The binder covers a surface made largely of strands on a DUF11 domain-containing protein from Moraxella. This small binder has a helix and three strands that lie against the target, and its first strand pairs with a target strand through backbone hydrogen bonds.

Target sequence: MTVSPPQTPQQGSSAGIWSVVNAFIVQNINGQETLTPINADTTVKSGDTLEYQGLFTNNSPERVRSMEVTLSIADGLVLVGGIHPKFPHATIDGSRFTRSPIRANIGGQVQELPLSDYKALRWTLEDIGIGGTSVVKYRARLK

Starting binder: VIDLRRFLPELSGGRRALAMASIVKFERPGEIGRLVHLSALIYDEKTGSYKLRNRNIDVDEDADADEIRRELRSLVSQ

All structures and binding outcomes here come from computed models rather than measurements. Each variant makes one edit to the current lead, the best binder so far.

## Variant 1: R55->Q

The binder's R55, on the third strand, has no steady contact with the target. Changing it to glutamine is predicted to be harmless. Q55 makes no lasting contact either, so the charge here seems unimportant.

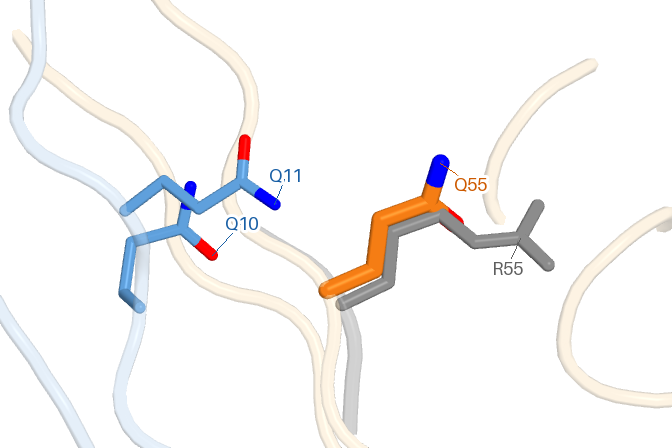
R55->Q near target Q10 and Q11, with the old side chain gray, the new one orange and target residues blue. Each close-up shows one of several predicted models, with close polar atoms joined by dashes; only those that persist from model to model count as bonds in the text.

## Variant 2: F26->Q

On the binder's first strand, F26 rests against target A15, I17 and M67. Glutamine here is predicted to diminish binding. It keeps I17 and M67 but loses A15, and binder E27 and R28 each lose a hydrogen bond. A polar amide probably suits this hydrophobic patch poorly.

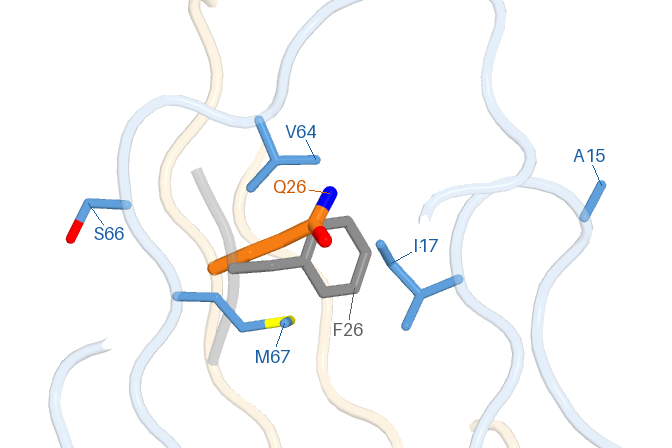
F26->Q with target A15, I17 and M67.

## Variant 3: E31->A

The binder's E31, on the second strand, only grazes target A15. Trimming it to alanine leaves predicted binding about level. A31 has no steady contact, but there is little to lose.

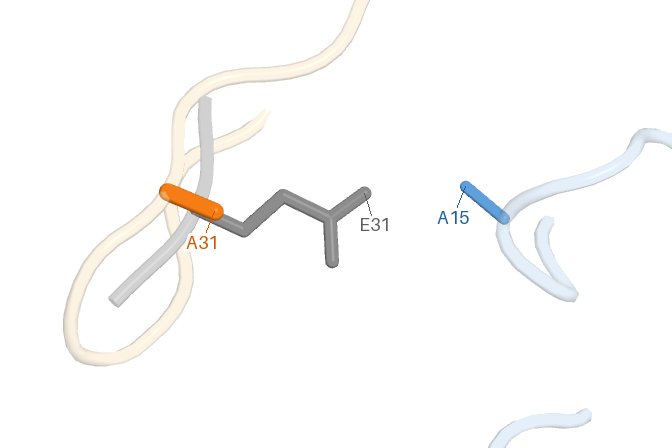
E31->A beside target A15.

## Variant 4: M20->Q

This edit puts glutamine in place of the binder's M20, a first-strand residue lying against target Y52. The variant outperforms in silico and becomes the current lead. Q20 hydrogen-bonds to the backbone of target S72, and binder H37 gains a bond to the backbone of target V21. The amide likely helps by satisfying a backbone group that methionine cannot.

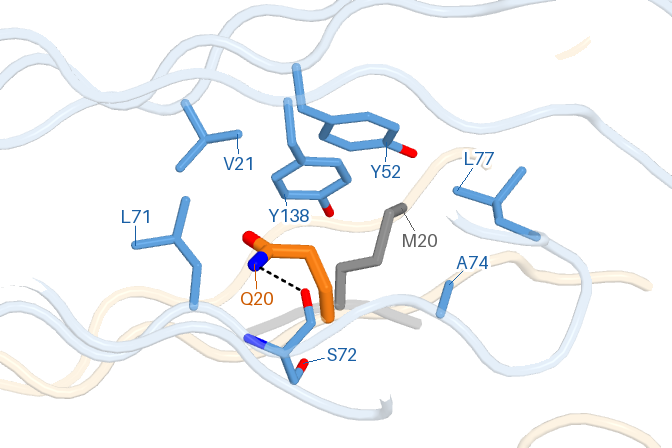
M20->Q with target Y52, S72 and Y138.

## Variant 5: L4->Q

The binder's helix residue L4 touches target T70 and F97 in the starting design, but has no steady partner in the current lead. With glutamine, predicted binding is weaker. Yet Q4 meets target G94 and S95, binder L18 reaches target L77, and binder Q20 bonds to target Y138. These added contacts do not explain the decline.

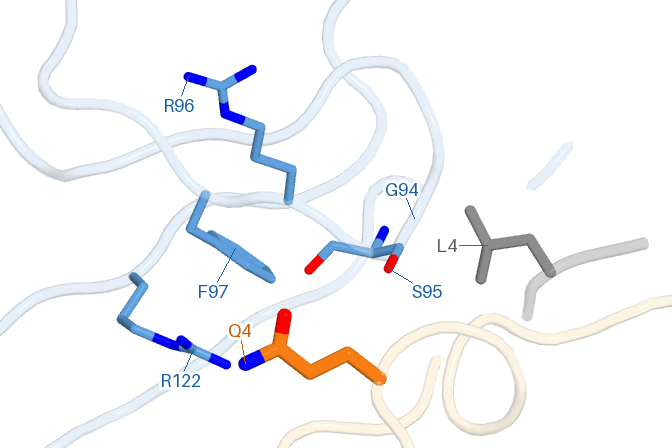
L4->Q near target G94, S95 and F97, with the old binder laid onto the new pose.

## Variant 6: L35->R

Arginine replaces the binder's L35, which sits on the second strand against target I17. The edit is predicted to be harmful. R35 touches target S13 and hydrogen-bonds to target S19 and the G12 backbone, but leaves I17, while binder H37 loses its bond to target V21. The new polar contacts apparently fail to repay those losses.

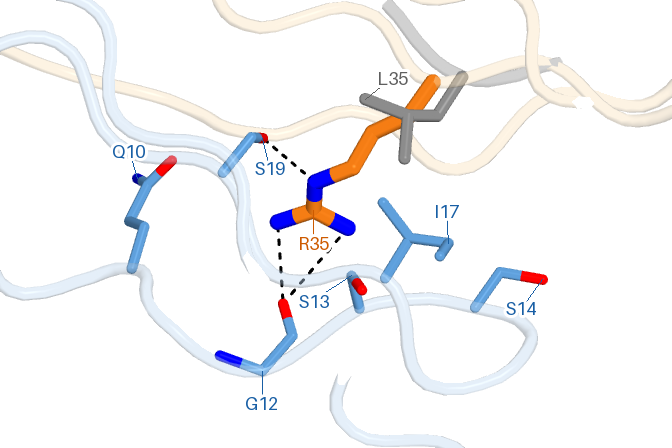
L35->R with target G12, S13, I17 and S19.

## Variant 7: R28->E

The binder's R28, at the end of the first strand, lies against target A15 and hydrogen-bonds to its backbone and to target S60. Reversing the charge with glutamate makes predicted binding far weaker. No reliable pose emerges, so new contacts cannot be read. Glutamate cannot donate arginine's hydrogen bonds, and it may be repelled by target E62, which forms a salt bridge with R28 in the starting design.

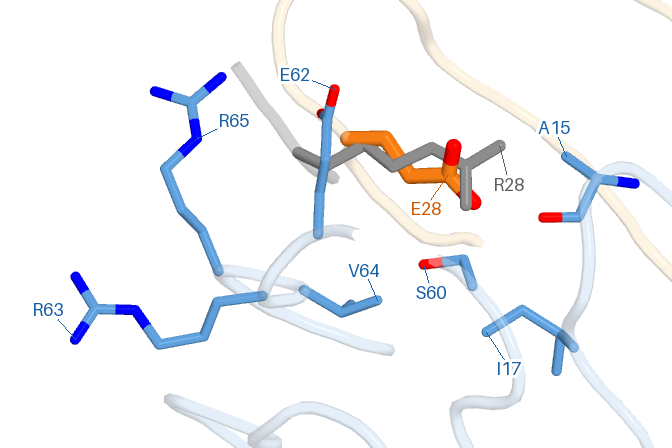
R28->E with target A15, S60 and E62.

## Variant 8: A21->I

On the binder's first strand, A21 hydrogen-bonds through its backbone to target S72. The isoleucine version is superior by the score and takes over as the current lead. The S72 bonds persist, binder R5 gains contact with target D93, and binder H37 loses its bond to target V21. Since I21 adds no contact itself, the gain may reflect isoleucine's preference for a strand conformation.

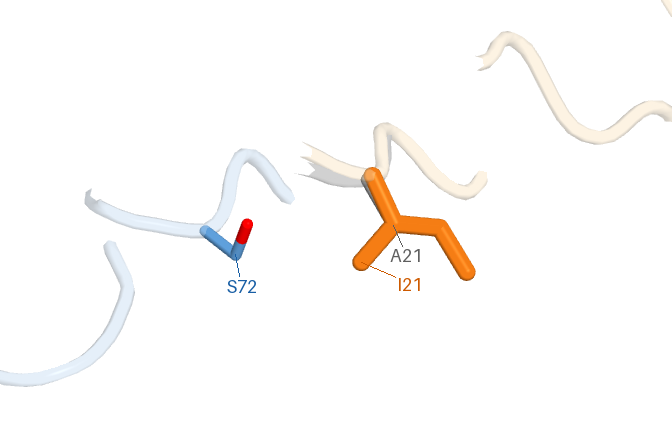
A21->I beside target S72.

## Variant 9: F26->A

The binder's F26, still against target A15, I17 and M67, now shrinks to alanine. Predicted binding hardly changes. A26 touches target I17 and V64, and binder V24 also reaches I17, while other contacts come and go. The ring thus appears dispensable, suggesting that glutamine's trouble here is its polarity.

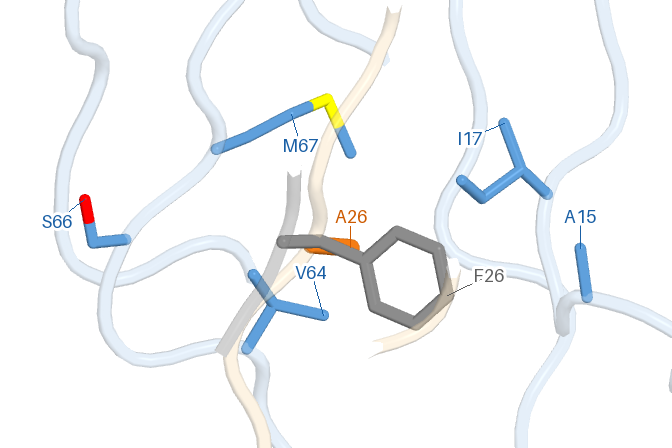
F26->A with target A15, I17, V64 and M67.

## Variant 10: V24->A

The binder's V24 nestles among target F56, M67 and V69 from the first strand. Cutting it back to alanine underperforms in silico. A24 retains F56 and M67 but loses V69, and binder H37 loses a hydrogen bond to target S19. Valine probably fills this hydrophobic site more completely.

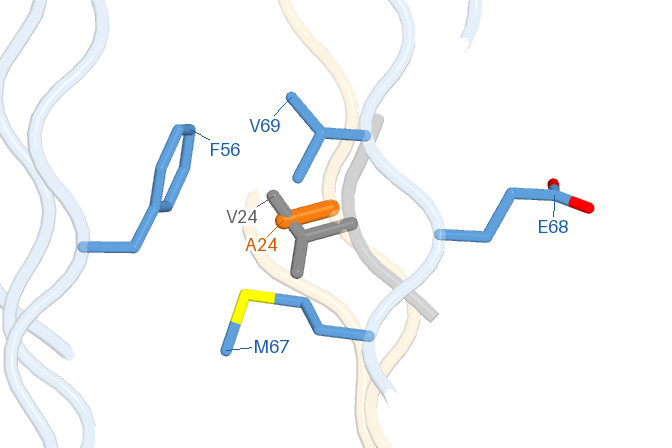
V24->A with target F56, M67 and V69.

## Variant 11: N56->M

From the third strand, the binder's N56 touches target Q11 and hydrogen-bonds to target S19. Methionine here is predicted to be harmless. M56 merely brushes S19, while binder R28 gains contact with target E62. The lost hydrogen bond seems to be worth little, perhaps because water can replace it.

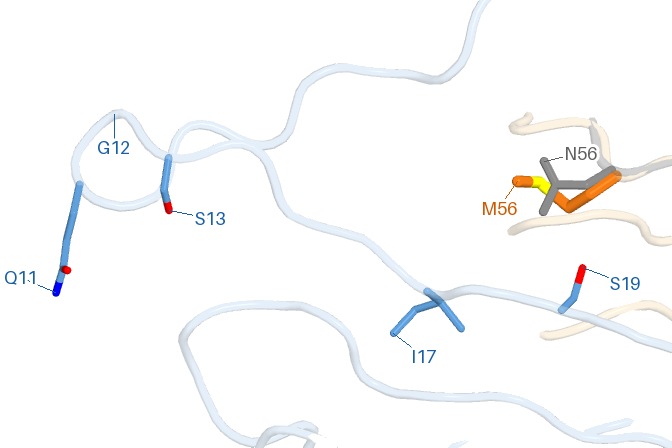
N56->M with target Q11 and S19.

## Variant 12: L11->P

Proline replaces L11, a residue of the binder's helix that just skims target D75. The variant is about even by the score. P11 skims D75 too, and binder Q20 gains contact with target Y52. Proline often disrupts helices, but the model appears to accommodate it here.

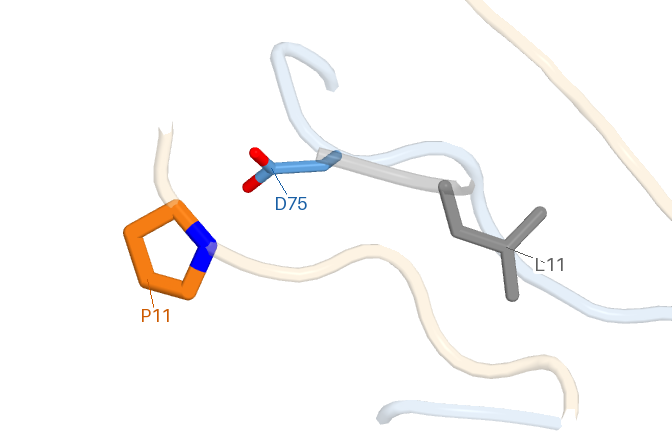
L11->P near target D75, with the old binder laid onto the new pose.

## Variant 13: Q20->N

The binder's Q20, hydrogen-bonded to the backbone of target S72, is shortened to asparagine. This is predicted to diminish binding. N20 keeps the S72 bond and even adds one to target Y138, so the contacts offer no explanation. The shorter side chain may make these bonds with poorer geometry.

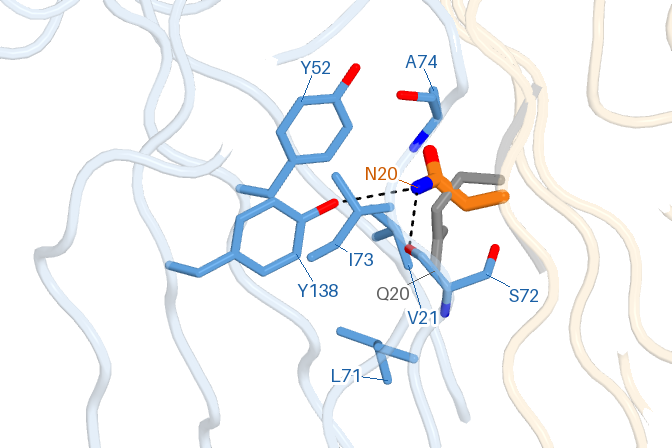
Q20->N with target S72 and Y138.

## Variant 14: S22->V

The binder's S22, on the first strand, touches target L71. With valine, predicted binding stays much the same. V22 reaches target F56 as well as L71, binder L18 meets target A74, and binder Q20 bonds to target Y138. Binder R5 and H37 each lose a contact, so gains and losses may cancel.

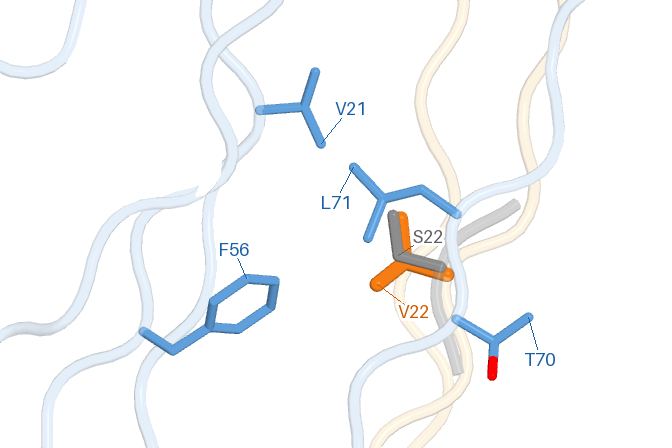
S22->V with target F56 and L71.

## Variant 15: S22->I

The same binder serine, against target L71, now becomes isoleucine. The edit is predicted to boost binding, and this variant becomes the current lead. I22 touches target F56 and L71, and the A74 and Y138 contacts appear again. Binder R15 also reaches target L142, while binder L4 and R5 lose contacts with target G94 and D93, respectively. Valine has the same partners at this position, so isoleucine's extra carbon plausibly gives a snugger fit.

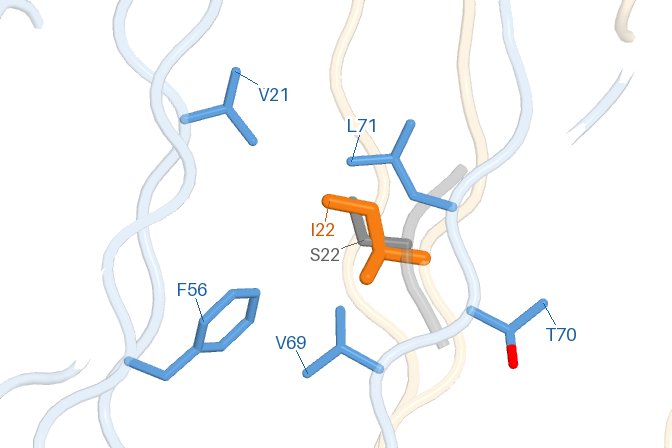
S22->I with target F56 and L71.

## Variant 16: L11->A

In the current lead, the binder's L11 lightly touches target S72 and D75 from the helix. The alanine version is inferior by the score. A11 has no steady contact, binder R15 loses target L142 and K143, and binder L18 loses target A74. Leucine may help position the neighboring loop, although proline's tolerance in an earlier lead argues against a simple need for bulk.

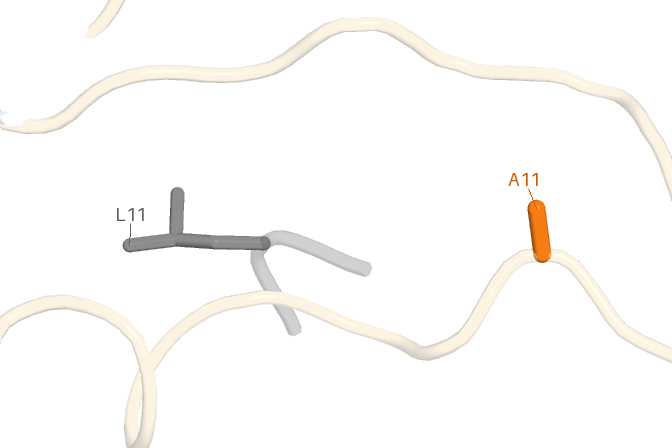
L11->A, with the old binder laid onto the new pose and no target residue close enough to be drawn.

## Variant 17: K25->I

The binder's K25, on the first strand, pairs its backbone with that of target E68. Swapping in isoleucine has no clear effect on predicted binding. I25 keeps the same pairing, which likely asks little of the side chain.

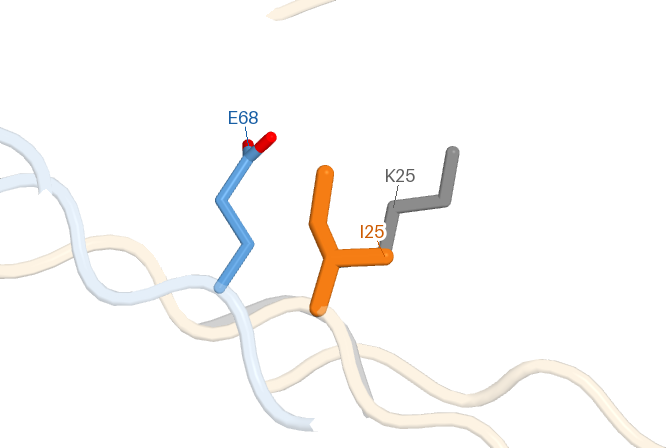
K25->I beside target E68.

## What the predictions favor

The best design is variant 15, which carries M20->Q, A21->I and S22->I. Its modelled interface is confident, and its predicted binding is far stronger than that of the starting binder.

Final binder: VIDLRRFLPELSGGRRALAQIIIVKFERPGEIGRLVHLSALIYDEKTGSYKLRNRNIDVDEDADADEIRRELRSLVSQ

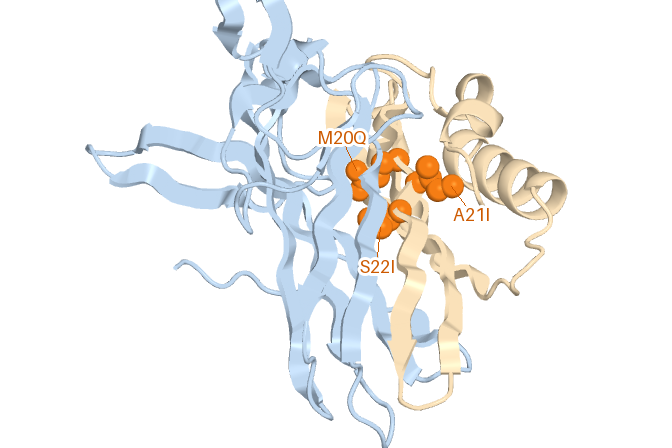
The final complex, with the target pale blue, the binder pale orange and the side chains that differ from the start as orange spheres.

The predictions favor a binder strand whose backbone, at positions 21, 23, 25 and 27, pairs with target S72, T70, E68, S66 and R65. On that strand, they favor isoleucine at 21, isoleucine at 22 against target F56 and L71, and valine at 24 against target F56 and M67. Binder position 26 accepts a large or small nonpolar residue, and leucine at 35 suits target I17.

The favored polar residues are glutamine at binder position 20, reaching the target's S72 backbone, and arginine at 28, bonding to target A15 and S60. Binder positions 25, 31, 55 and 56 each tolerate the one replacement tried.

Above all, the predictions argue against glutamate at binder position 28. They also disfavor glutamine at 4 or 26, arginine at 35, asparagine at 20 and alanine at 11 or 24, even though several of these add contacts in the model.